User: An aspartate sits among lysines on one helix of my target, the archaeal enzyme tritrans,polycis-undecaprenyl-diphosphate synthase (geranylgeranyl-diphosphate specific). I have a nanobody designed against that surface.

Target: MTNSGSIPNHISIQLDGNRRWGKKHRGNSSLGHVEGGKTLKRILEHCMDIGVKVLTVYALSMENLKRSEEELKCHFDLHKKYIKKWVLNSDKFEKNEIRFRVIGRKELLPKDEQELIKEAEEKTKNFNKLFFNVCICYNGHDELVDAFKNMVKDNVNEEEITREKIKEYLYTKEIPAPDMMIKTGMNPEKRLSGFLLWDVAYTELFFSSTLWPDFSTEELDKLIEEYSQRERRFGK

Starting binder: QVQLQESGGGLVQAGGSLRLSCAASGNILADDANGWYRQAPGKEREFVAAILFGGSPIYADSVKGRFTISRDNAKNTVYLQMNSLKPEDTAVYYCASDFPDYWGQGTQVTVSS

Where do they meet?

Reply: All structures and binding outcomes here are computed, not measured, and nanobody numbering is sequential. The binder's CDR2 lies against the target's helix carrying K73, C74, D77 and K81, while its CDR3 and framework cover the target's R26, G27, N28 and L31. Each change is made to the running best and compared with it.

User: Can you tell me whether P100E, in CDR3, improves predicted affinity?

Reply: No, predicted affinity drops. The proline rests against the target's R26. Glutamate forms salt bridges with the target's R26 and K38, but comes close to its like-charged E35. The pose shifts, and the binder's Y37 and F47 lose contacts, which probably outweighs the new bridges.

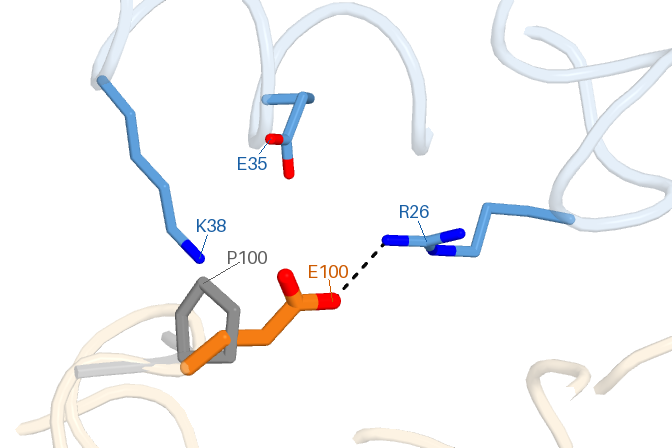
P100E near the target's R26, E35 and K38, with the old binder overlaid on the new pose, the old side chain gray, the new orange and target residues blue. These views use one predicted model apiece and draw its polar contacts as dashes; the text follows the consensus of the predictions, so the two can differ.

User: With F99Y next door, would you expect a stronger or weaker binder?

Reply: Neither; it is predicted to be comparable. Tyrosine keeps the phenylalanine's packing and backbone hydrogen bond with the target's R26, and losing contact with the target's L31 has no evident cost.

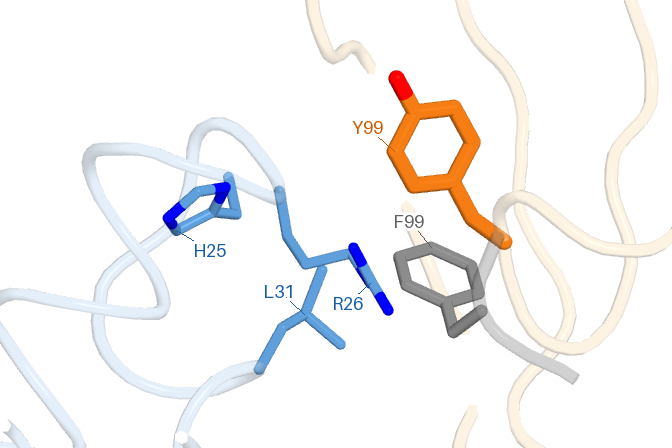
F99Y beside the target's H25, R26 and L31.

User: Tell me what F53L, in CDR2, does to modelled affinity.

Reply: It leaves it about unchanged. Leucine packs against the target's L78 and K81, as phenylalanine does, and adds its Y82. A smaller hydrophobic group seems an adequate substitute.

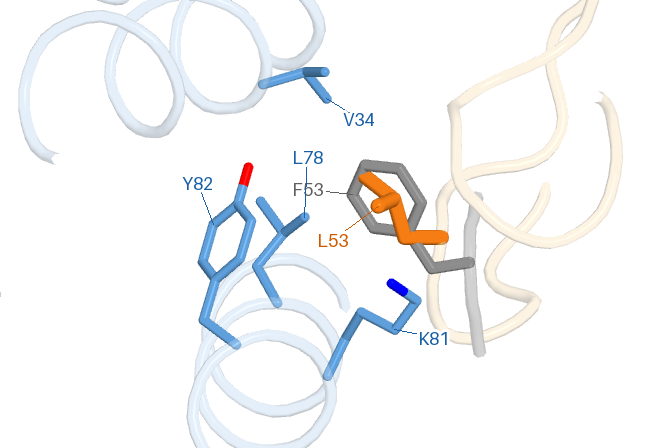
F53L among the target's V34, L78, K81 and Y82.

User: Is G54K likely to strengthen binding?

Reply: No, it is predicted to weaken it greatly. The glycine only grazes the target's D77, and with lysine the model finds no reliable pose. A long, positive side chain may crowd the loop or be repelled by the helix's lysines.

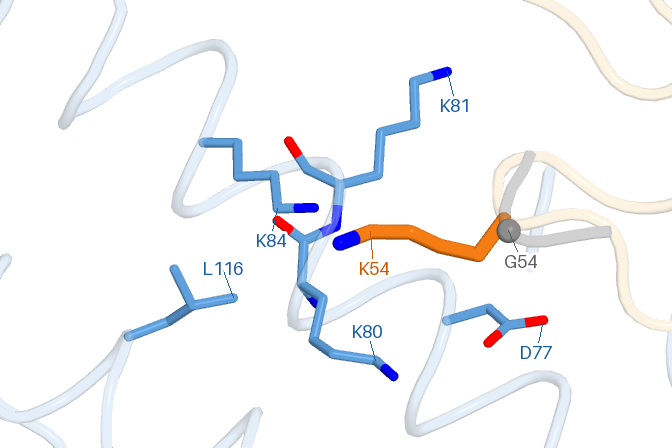
G54K overlaid on the earlier pose, near the target's D77, K80, K81, K84 and L116.

User: Does D32F, in CDR1, improve predicted affinity?

Reply: No, predicted affinity is steady. The aspartate merely brushes the target's K81, and phenylalanine finds no lasting contact, so little is traded in this design.

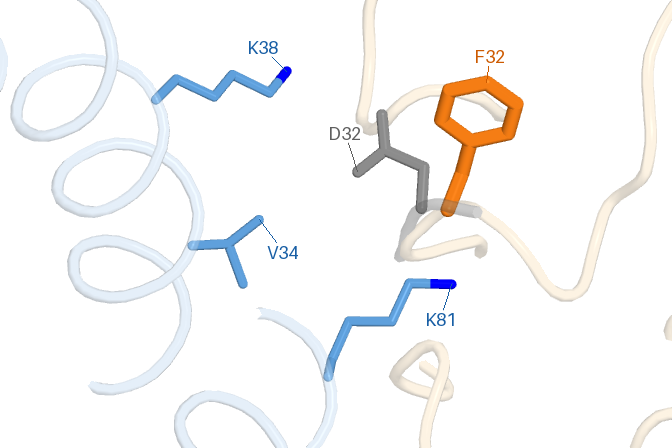
D32F near the target's V34, K38 and K81.

User: Would F99L give a stronger or weaker binder in the model?

Reply: Neither; the prediction is much as before. Leucine stops packing against the target's R26, but keeps the backbone hydrogen bond to it and the contact with the target's L31. This position apparently doesn't need a ring.

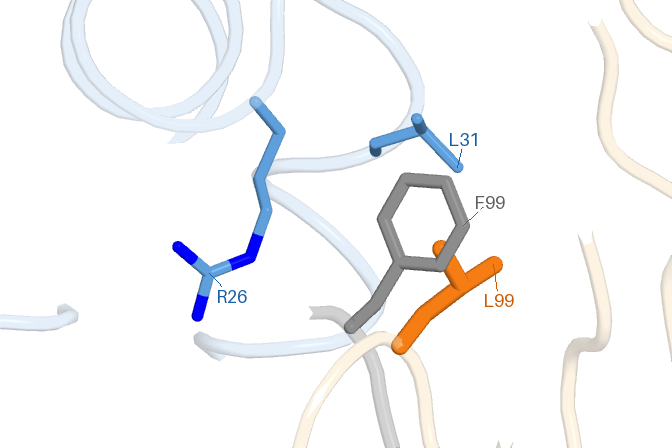
F99L beside the target's R26 and L31.

User: What does D31F, in CDR1, do to computed affinity?

Reply: It raises computed affinity, and this design becomes the running best. The aspartate's backbone hydrogen bond to the target's K81 goes, and phenylalanine makes no stable contact. Elsewhere, the binder's D32, S56 and I58 gain contacts with the target's V34, D77 and C74 respectively, while a few others disappear. The benefit may be indirect, through how the loops settle.

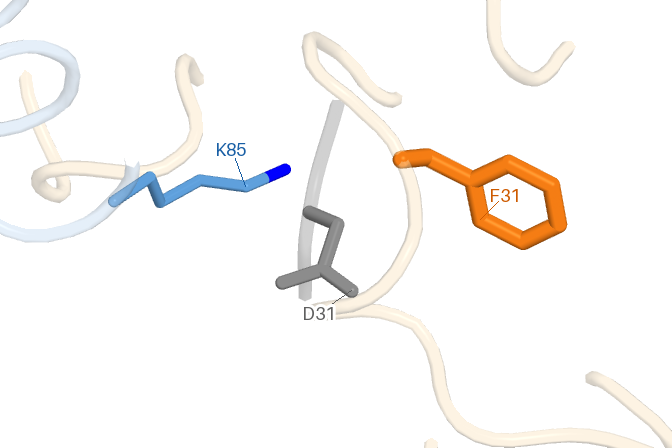
D31F near the target's K85.

User: Is A33V, in the same loop, likely to strengthen binding?

Reply: Yes, the prediction is stronger, so A33V joins D31F in the running best. Alanine and valine both scarcely reach the target's L31. The binder's S56 gains a hydrogen bond to the backbone of the target's K73, while the binder's D32 loses a salt bridge to the target's K38. These contacts don't clearly explain the gain.

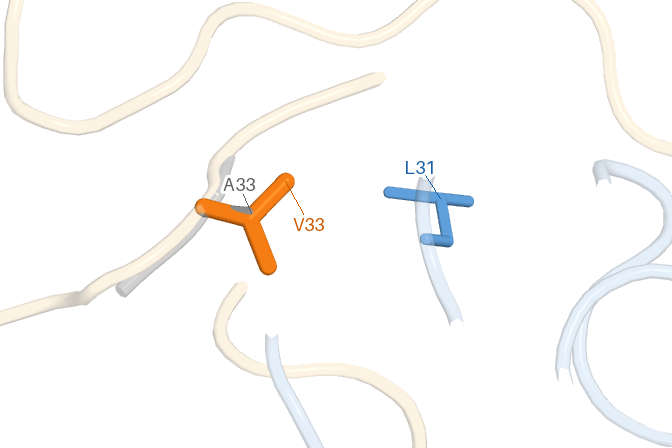
A33V beside the target's L31.

User: I'd like to know whether F53W improves predicted affinity.

Reply: Yes, predicted affinity improves, and the running best now carries D31F+A33V+F53W. Phenylalanine lies against the target's K81, whereas tryptophan spans its K81 and K84. A broad ring suits the hydrocarbon stems of lysines, which may explain the gain. The binder's L52 also comes to rest against the target's D77, and the binder's G54 and G55 form backbone hydrogen bonds to that aspartate.

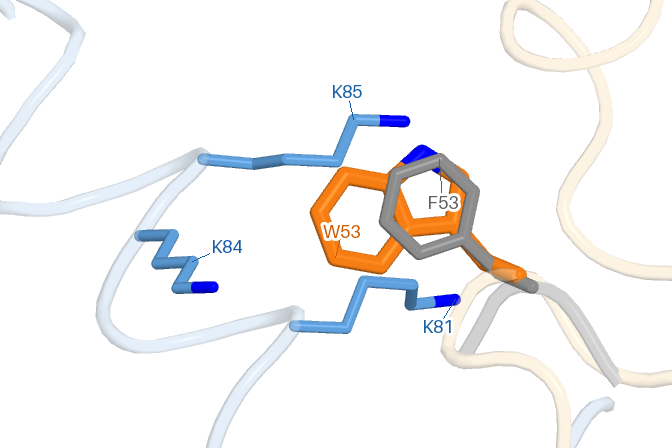
F53W alongside the target's K81, K84 and K85.

User: If G55L were made, would you expect stronger or weaker binding?

Reply: Weaker, by the prediction. The glycine's backbone hydrogen bond to the target's D77 is lost, and leucine hardly reaches the target's K73. The binder's G54 also loses its bond to D77, and its W53 leaves the target's K84. New packing against the target's L31 and V34 doesn't compensate. Glycine probably permits the turn that fits around the aspartate.

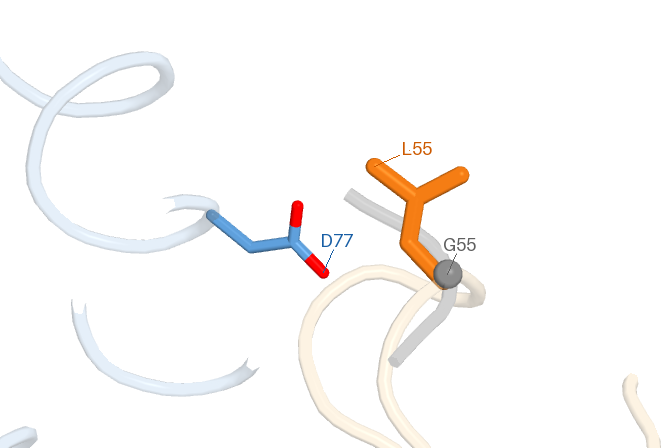
G55L near the target's D77.

User: Tell me what I58K, also in CDR2, does to modelled affinity.

Reply: It lowers modelled affinity sharply. Isoleucine nestles among the target's N28, S30, L31 and C74, and with lysine no convincing pose emerges. A long, charged side chain probably fits this snug, uncharged patch poorly.

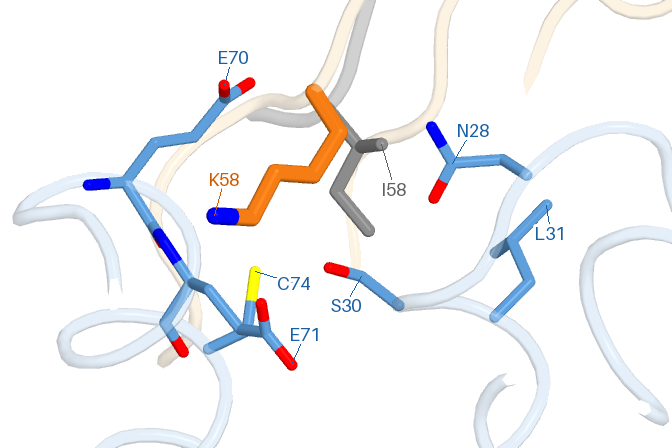
I58K overlaid on the earlier pose, near the target's N28, S30, L31, E70, E71 and C74.

User: Is F99Y likely to strengthen binding in the current running best?

Reply: No, it is again predicted to be neutral, so F99 stays. Tyrosine keeps the backbone hydrogen bond to the target's R26 but gives up packing against R26 and L31. CDR2 loses some contacts with the target's D77, while CDR1 gains some with its L31 and V34, perhaps evening things out.

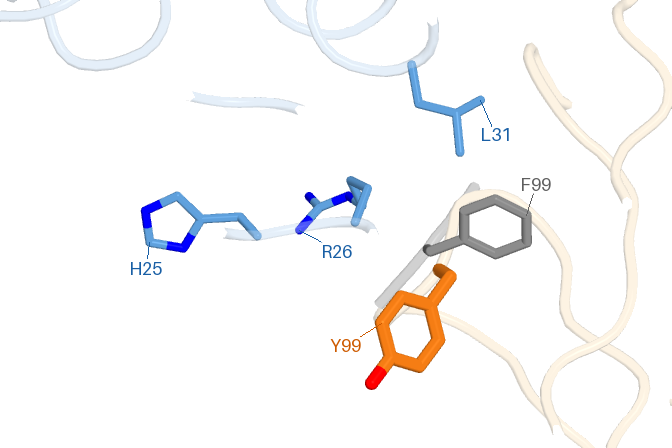
F99Y in the later design, beside the target's H25, R26 and L31.

User: Does D32A improve predicted affinity?

Reply: No, predicted affinity drops steeply. In this design the aspartate forms a salt bridge with the target's K81, and alanine holds no steady contact. The binder's G54 and G55 also lose their bonds to the target's D77. D32F is tolerated in the starting design, where that bridge is absent, so the aspartate seems to matter once it is paired.

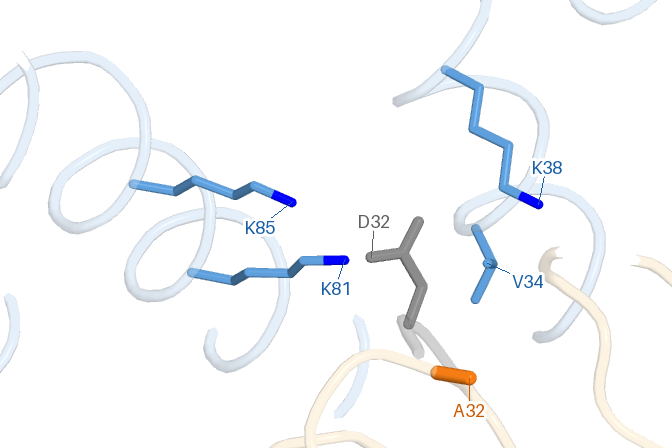
D32A near the target's V34, K38, K81 and K85.

User: Would you call S56K, in CDR2, stronger or weaker in the model?

Reply: Much weaker, as predicted binding goes. Serine packs against the target's K73 and D77, and hydrogen-bonds to D77 through both backbone and side chain. Lysine leaves the model without a dependable pose. Although its charge complements the aspartate, it is probably too long for the space and may repel K73.

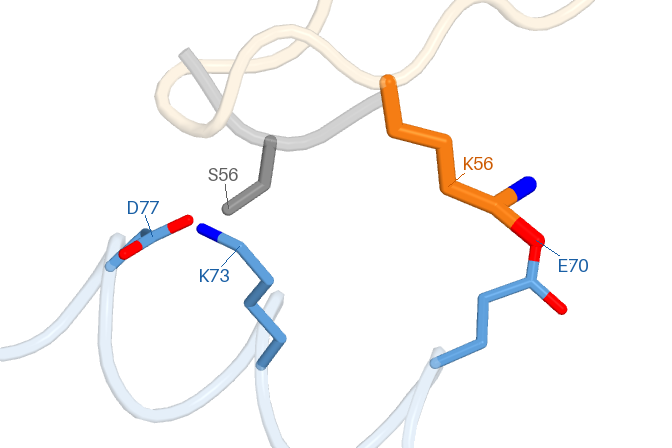
S56K overlaid on the earlier pose, near the target's E70, K73 and D77.

User: What does I58Y do to computed affinity?

Reply: It lowers computed affinity by a large margin. Isoleucine's packing against the target's N28, S30, L31 and C74 gives way to no trustworthy pose. Since lysine fares similarly, the patch seems to favor a compact, nonpolar side chain over longer ones with polar tips.

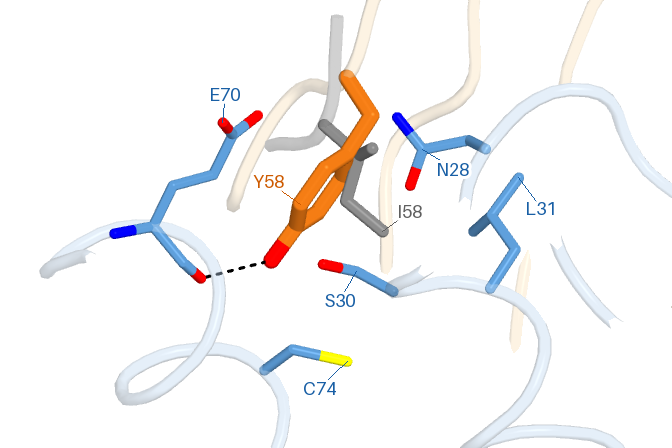
I58Y overlaid on the earlier pose, near the target's N28, S30, L31, E70 and C74.

User: Which design is best overall?

Reply: D31F+A33V+F53W, which has a confidently modelled interface and is predicted to bind far better than the starting design.

Final binder: QVQLQESGGGLVQAGGSLRLSCAASGNILAFDVNGWYRQAPGKEREFVAAILWGGSPIYADSVKGRFTISRDNAKNTVYLQMNSLKPEDTAVYYCASDFPDYWGQGTQVTVSS

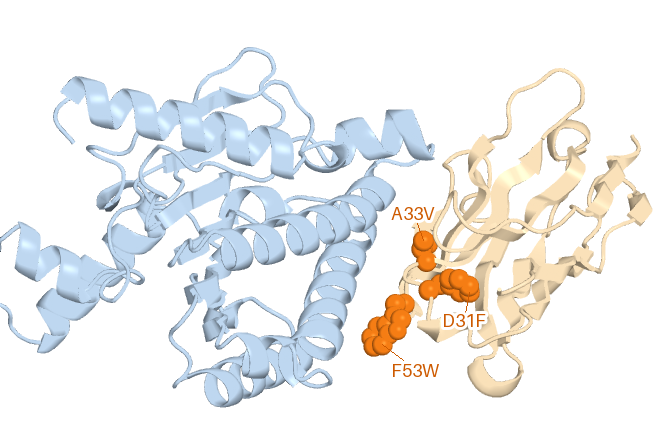
The whole final complex, with the target pale blue, the binder pale orange and side chains that differ from the start as orange spheres.

User: What does this target want from a binder?

Reply: The predictions favor a close-fitting CDR2 turn around the target's D77, with glycines at binder positions 54 and 55 and a small hydrogen-bonding serine at 56. They favor a broad aromatic at 53 across the target's K81 and K84, an aspartate at 32 paired with K81, and a compact hydrophobe at 58 against the target's L31 and C74. The binder's F31 and V33 help, apparently indirectly.

Binder position 99 bonds to the target's R26 through its backbone and accepts phenylalanine, tyrosine or leucine. The binder's Y37 and F47 engage the target's R26 to L31 stretch, its L52 meets C74 and D77, and its Y59 and K64 reach the target's E70, though none of these five is varied here.

The predictions argue against lysine at 54, 56 or 58, leucine at 55, tyrosine at 58, glutamate at 100, and removing D32 once it forms its salt bridge. They favor preserving the close fit over adding charges just because an opposite charge lies nearby.